# Changes to a minibinder against a DUF2314 domain-containing protein

The target is a DUF2314 domain-containing protein from Caulifigura coniformis.

Target sequence: MVLMQHWTKGERRGFLGGMMLFVAGSAGLLTLDDALQAENARKRHKPEIRQTSASPQEEEMEKAMDEAVDKLDNFLAVLKTPKKNQEQFAIKFFVELKDDAELLWLNELKFEKGVFTGKLANQPALAKHLKMGETLKVKEDDVVDWMYVEDGKLQGGYTIRVQRKYVQAAERKKFDDQFKFKFE

Starting binder: RRRRRDDSDDDRRRRRRRRRRGNRPRRRRLLRLVFDQVRRFKERGGDEFYVWLLLNNPDYAPK

Folding the sequences together gives this model.
Amino acid sequence: MVLMQHWTKGERRGFLGGMMLFVAGSAGLLTLDDALQAENARKRHKPEIRQTSASPQEEEMEKAMDEAVDKLDNFLAVLKTPKKNQEQFAIKFFVELKDDAELLWLNELKFEKGVFTGKLANQPALAKHLKMGETLKVKEDDVVDWMYVEDGKLQGGYTIRVQRKYVQAAERKKFDDQFKFKFE
Amino acid sequence: RRRRRDDSDDDRRRRRRRRRRGNRPRRRRLLRLVFDQVRRFKERGGDEFYVWLLLNNPDYAPK
Repeated sequence: MVLMQHWTKGERRGFLGGMMLFVAGSAGLLTLDDALQAENARKRHKPEIRQTSASPQEEEMEKAMDEAVDKLDNFLAVLKTPKKNQEQFAIKFFVELKDDAELLWLNELKFEKGVFTGKLANQPALAKHLKMGETLKVKEDDVVDWMYVEDGKLQGGYTIRVQRKYVQAAERKKFDDQFKFKFE
Repeated sequence: RRRRRDDSDDDRRRRRRRRRRGNRPRRRRLLRLVFDQVRRFKERGGDEFYVWLLLNNPDYAPK
């Protein structure tokens, strides 16, 4: 069923297709080009149909991003003079691509004049021009969440908490076990 | 005299809040793109657990 296709090296990736590559282990592997070509072949119906009504999860995620942005000054105050029991400072930010977007994390942060400087914490699946561990400058306006860990407990991480809420109950312990902190 | 804004810290904080609110439509659009792809991945039988883990865990690197 997976369509065999010809790829040209160096093509653009406009979507989270790379993420589909890592997460396809249980359902079979789906490449970015397969997804794009399948979507184009289906397009006769609605070429711009990527818009459905926002689900409750998407609405809560947007609200969580709004809260993180609203409280960003609180985060910046802690980041400027971190205490000894505060560690793992990170921000979540968007990378906008031609027809797509990717959410990534930056750590080892410094902040000056509206710009975070830090290390890219994730290997991008779509933003091929970036590499994990690379030093990046990220404008404050692109930030959609923040976190730090205080005495082993997550501070901020508003989008993480929403996602945790929507993980199926049977999988929530497995989700929590992937983190180096407690949510509560 | 309500138009007096001598507090430069207050004015700067207010401008920053306005800018952050003005960026909300862009955040909504980009978030929609992320959700649309995860939805399509799930419709094709993909396991969205790991996608959400990747997006929400700064210590998680794909293998």

All structures and effects on binding described here are computed predictions, not measurements.

## 1. L54->Q + N56->Y

In binder helix 2, L54 grazes target N122, while N56 hydrogen-bonds to target K92 and packs against I160 and Q163. The mutant is predicted to leave binding about unchanged. Q54 meets target M19, and Y56 lies against M61, K92, T159 and Q163, perhaps offsetting the lost hydrogen bond.

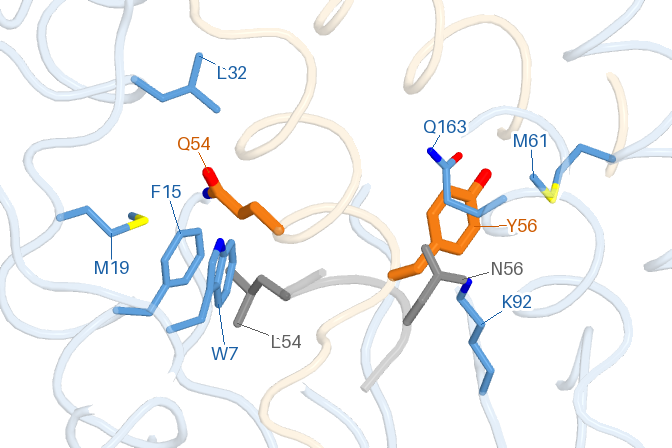
N56->Y + L54->Q, with old side chains gray, new ones orange and target residues, including M19, M61, K92 and Q163, blue. The close-ups each come from a single predicted structure, whose polar contacts are dashed; the text goes by what most predictions agree on, which may be fewer bonds.

## 2. F41->L + N56->D

Binder F41, in helix 1, has no steady contact, and N56 bonds to target K92. Relative to the current lead, still the starting design, the modelled interaction is neither stronger nor weaker. The pose shifts and L41 stays unengaged. D56 forms a salt bridge with target K92, plausibly replacing the amide's bond.

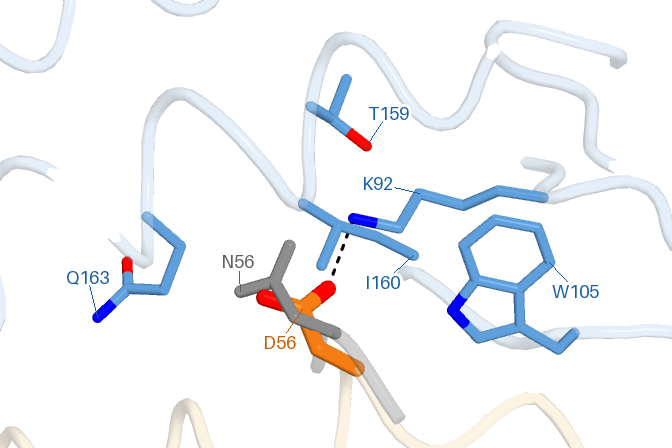
N56->D with target K92, I160 and Q163.

## 3. R32->H + R40->Y

In helix 1, binder R32 pairs with target E58 and bonds to the T52 backbone, while R40 has no steady partner. The predicted hold is essentially unchanged. In a shifted pose, H32 hydrogen-bonds to target E58 and Y40 meets target H45. Binder R39 takes over the links to target T52 and E58, probably compensating.

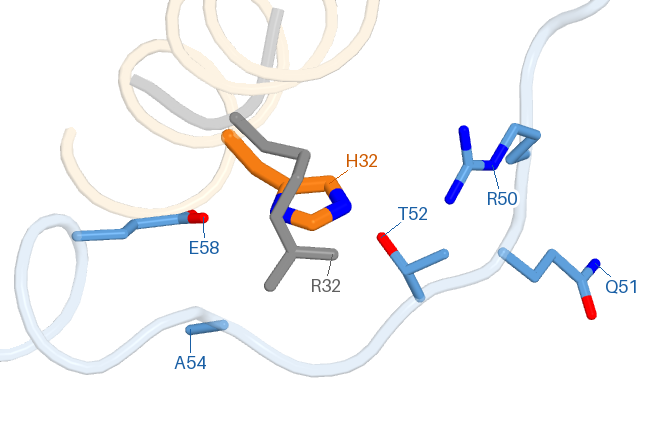
R32->H with target T52 and E58.

## 4. Q37->E + G45->L

Neither binder Q37 in helix 1 nor G45 in the following loop steadily touches the target. This mutant is predicted to weaken binding. The pose moves and L45 finds no partner. E37 pairs with target R42 but sits near D100, so repulsion may contribute, as may losing the flexible glycine.

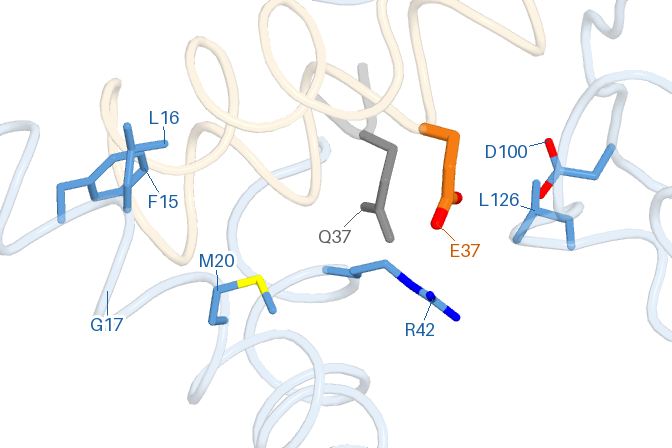
Q37->E with target R42 and D100.

## 5. L30->G + R32->F

Binder L30, in helix 1, rests on target F94, E96 and A101, and R32 pairs with target E58. The computed interaction is about as strong as the current lead's. G30 and F32 only brush their former partners. New salt bridges, from binder R16 to target E140 and binder R17 to target D73, may cover the loss.

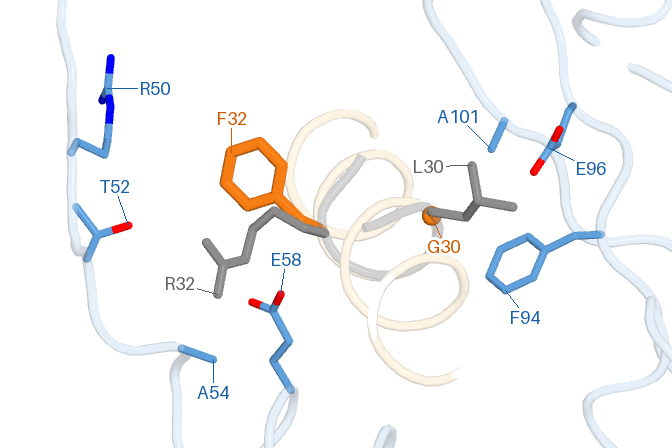
R32->F + L30->G with target E58, F94, E96 and A101.

## 6. R39->Y + D59->N

Binder R39 in helix 1 lacks a steady contact, and D59 in the C-terminal loop lies against target K180. The modelled grip stays about the same. Y39 skims target Q51 and N59 still meets K180, suggesting that this contact needs no negative charge.

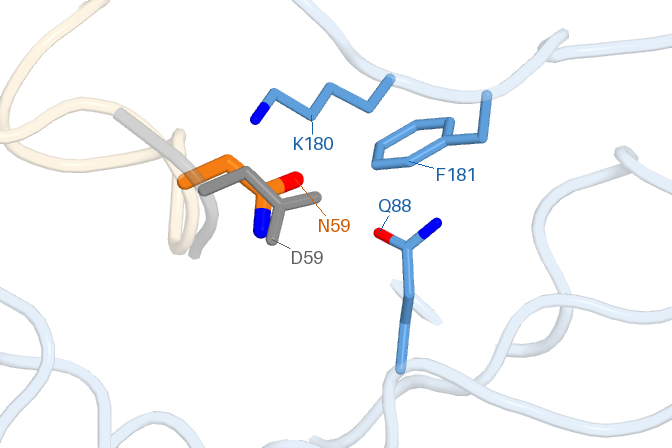
D59->N with target Q88, K180 and F181.

## 7. L55->V + P62->E

Binder L55, in helix 2, makes backbone hydrogen bonds to target K92 and W105, while P62 in the tail has no steady contact. The changes are predicted to strengthen binding, and this mutant becomes the current lead. V55 retains the bond to target W105 and packs against L103, whereas E62 stays unengaged. The compact, branched valine may fit this strand surface better, though neither change is tested alone.

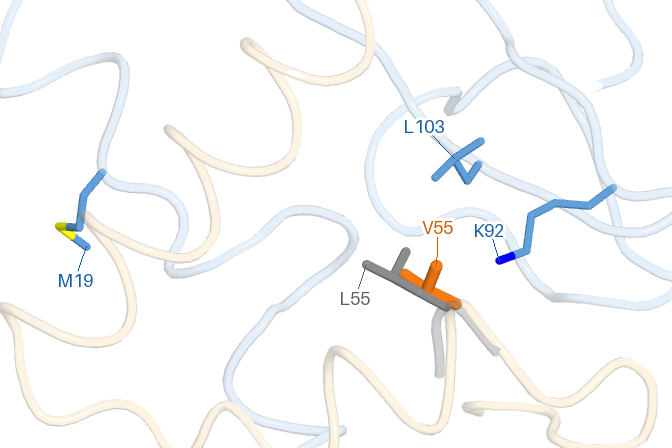
L55->V with target M19, K92 and L103.

## 8. R32->F + R40->W

Binder R32 contacts target T52, A54 and E58, and R40 has no stable partner. Relative to the current lead, the predicted interaction is far weaker. The complex cannot be modelled confidently, so contacts offer no explanation. Mutant 5 tolerates F32, which points to W40 or the combination, although the background also differs.

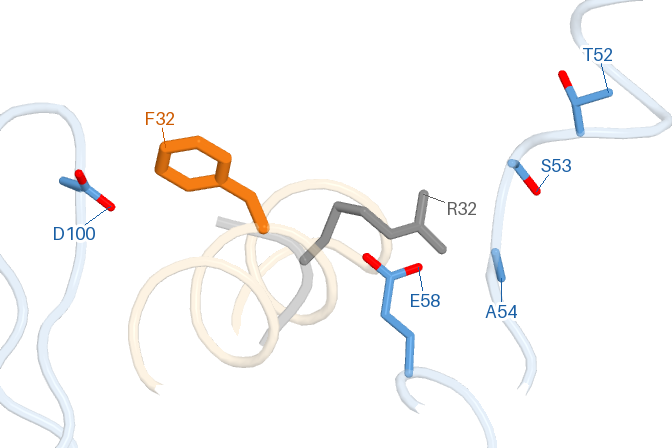
R32->F with target T52, A54 and E58.

## 9. F49->Y + N56->L

In helix 2, binder F49 lies against target V167, E171, K174 and F175, and N56 bonds to target K92. The modelled hold loosens. In a shifted pose, Y49 retains only target E171, and L56 makes just a backbone bond to target N122. Reduced aromatic packing and the lost polar side chain may both matter.

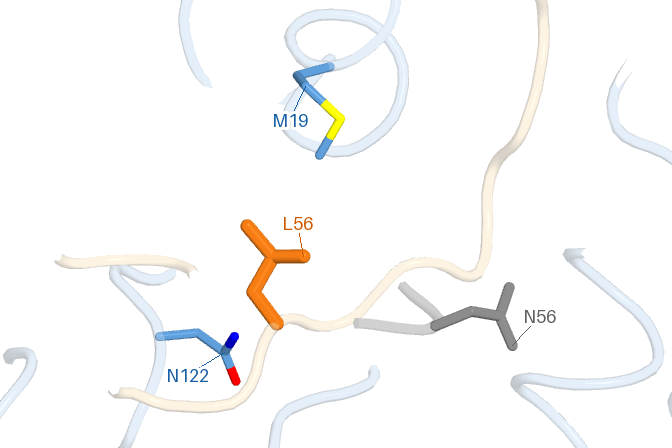
N56->L with target M19 and N122, the old binder overlaid on the new pose.

## 10. R20->E + V51->W

Binder R20, in helix 1, pairs with target D73 and E140 and rests on V69 and L72. Binder V51, in helix 2, has no steady contact. The mutant is predicted to bind more weakly. The pose shifts, W51 gains no partner, and E20 sits near target D70, probably swapping attraction for repulsion.

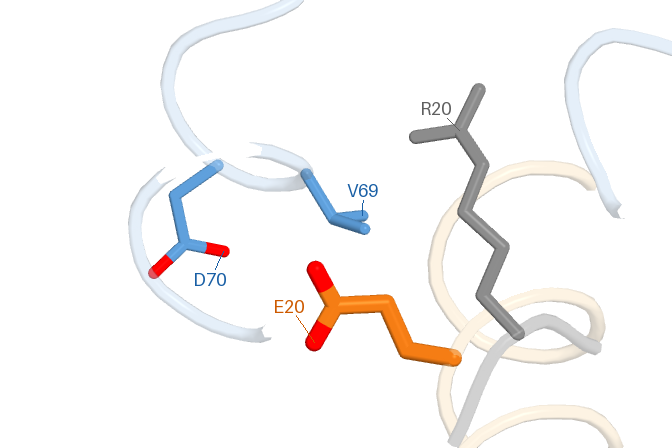
R20->E with target V69 and D70, the old binder overlaid on the new pose.

## 11. N56->L + Y60->S

Binder N56 engages target K92, I160 and Q163, and Y60 in the tail makes a backbone bond to target N122. The computed interaction is weaker than the current lead's. With the pose displaced, L56 makes only a backbone bond to target W105, and S60 bonds to the target A121 backbone. Both L56 mutants fare worse while the Y56 and D56 mutants hold level, suggesting that a polar group helps beside target K92.

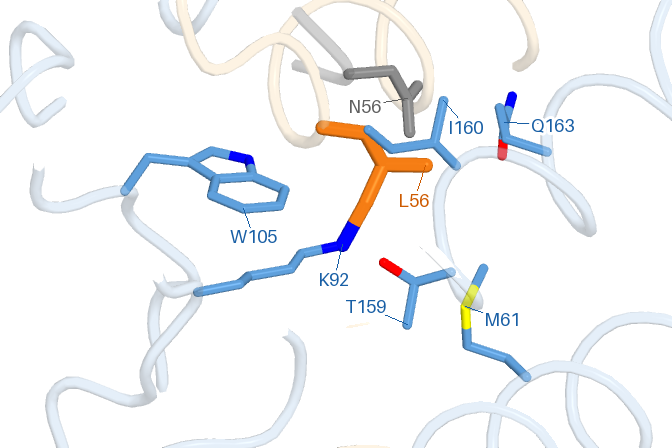
N56->L with target K92, W105, I160 and Q163.

## 12. R13->E + R19->E

In helix 1, binder R13 touches target D73, and R19 forms a salt bridge with target D141. The predicted grip slackens. The pose shifts, and each glutamate lies near the aspartate its arginine contacted, making charge repulsion the likely cause.

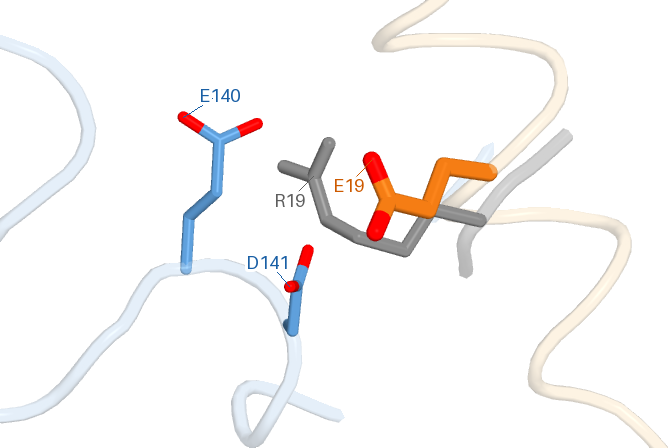
R19->E with target E140 and D141.

## 13. Q37->Y + L54->N

In the current lead, binder Q37 hydrogen-bonds to target D100 and the A101 backbone, while L54 grazes target N122. Binding is predicted to stay much the same. Y37 packs against target L126, N54 makes a backbone bond to target N122, and binder R40 pairs with target D100. These gains may balance the lost bonds.

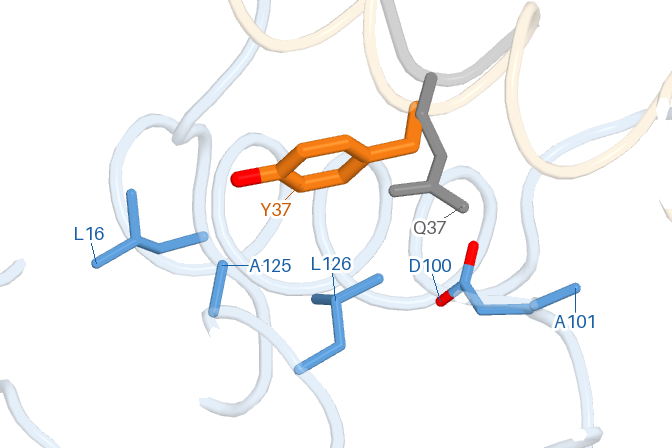
Q37->Y with target D100, A101 and L126.

## 14. Q37->A + P58->L

Binder Q37 bonds to target D100 and A101, and P58, just past helix 2, rests on target W105 and M147. The modelled interaction is weaker. A37 only brushes target D100. L58 adds target F179, but the pose shifts and binder F49 leaves target E171 and K174. Either the truncated side chain or the loss of proline's rigidity could be responsible.

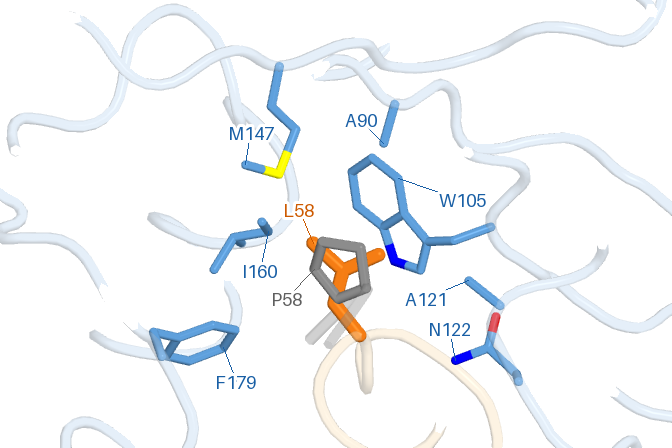
P58->L with target W105, M147 and F179.

## 15. V55->D + N57->W

Binder V55 sits on target L103, and the loop residue N57 bonds to target N122 and Q178 and touches F179. The computed hold loosens. W57 packs against target M147, I160, F179 and F181, but the pose moves, D55 loses target L103, and binder N56 loses target K92. Charge probably suits the greasy site at position 55 poorly, though tryptophan's bulk may also displace the binder.

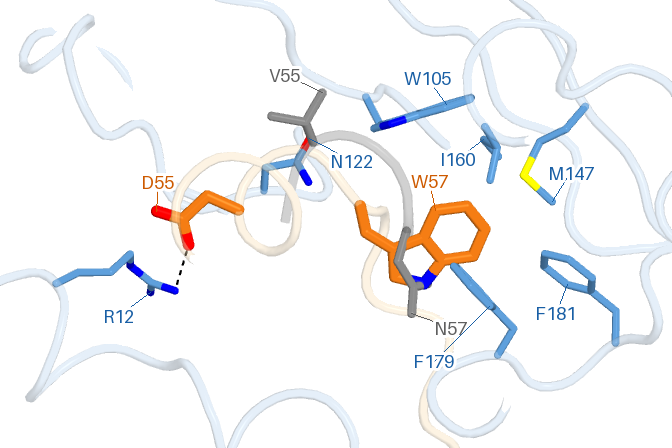
N57->W + V55->D with target N122, M147, I160, F179 and F181.

## 16. R20->W + F35->Y

In helix 1, binder R20 pairs with target D73 and E140, and F35 lies against target Q57, E58 and M61. The mutant is predicted to strengthen binding and becomes the current lead. In a shifted pose, W20 covers target M65, D66, V69 and V144 and hydrogen-bonds to D66, while Y35 bonds to target Q57 and Q163. Binder R13 and R16 pair with target D73. Both rings combine packing with hydrogen bonding, a plausible benefit that cannot be assigned to either alone.

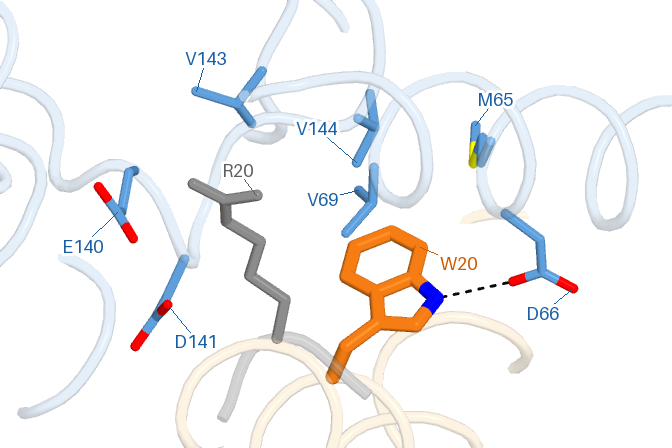
R20->W with target M65, D66, V69 and V144.

## 17. Y50->L + K63->I

Binder Y50, in helix 2, brushes target L3 and K174, and the terminal K63 has no steady contact. Relative to the current lead, the predicted interaction is weaker. L50 makes no steady contact and I63 skims target Q178. Binder F41 loses target W7 and binder D59 loses target K180, so the effect may be indirect.

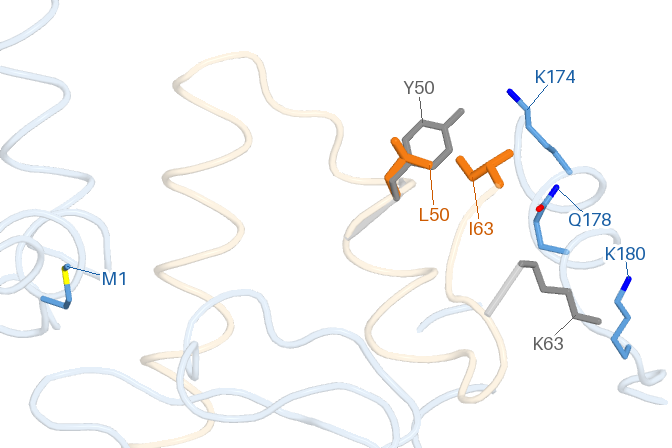
Y50->L + K63->I with target K174, Q178 and K180.

## Final design and what the target favors

The best design is mutant 16, carrying R20->W + F35->Y + L55->V + P62->E. Its interface is modelled with confidence, and it is predicted to bind better than the start.

Final sequence: RRRRRDDSDDDRRRRRRRRWRGNRPRRRRLLRLVYDQVRRFKERGGDEFYVWLLVNNPDYAEK

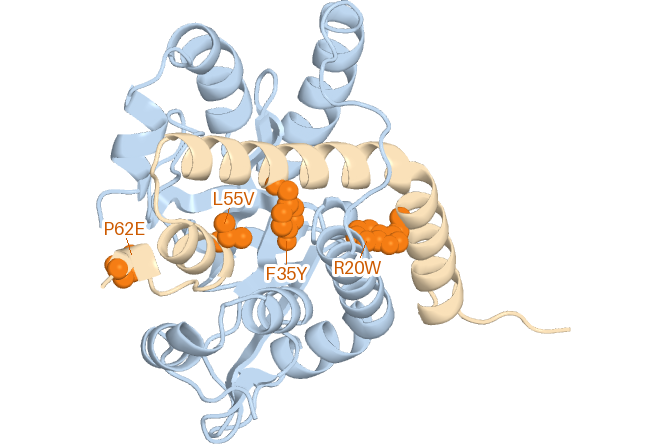
The final complex, with the target pale blue, the binder pale orange and the changed side chains as orange spheres.

The predictions favor a positively charged helix 1, with binder R13, R16, R19 and R26 to R29 facing target E62, D66, D73, E96, E140 and D141. Rings that can hydrogen-bond suit binder position 20, over target M65, V69 and V144, and position 35, beside target Q57 and Q163. Nonpolar binder L30, L31 and V34 cover target F94, although one mutant tolerates glycine at 30.

In and after helix 2, the models favor binder F49 and L53 against target F175, a compact hydrophobic residue at 55 against target L103, a side chain with a polar group at 56 beside target K92, and P58 on target W105 and M147. Binder positions 39, 54 and 59 appear permissive.

The predictions argue against acidic residues at binder positions 13, 19, 20, 37 and 55, leucine at 56, and F32 combined with W40. Because every change is tested with a partner, these single-position preferences remain inferences.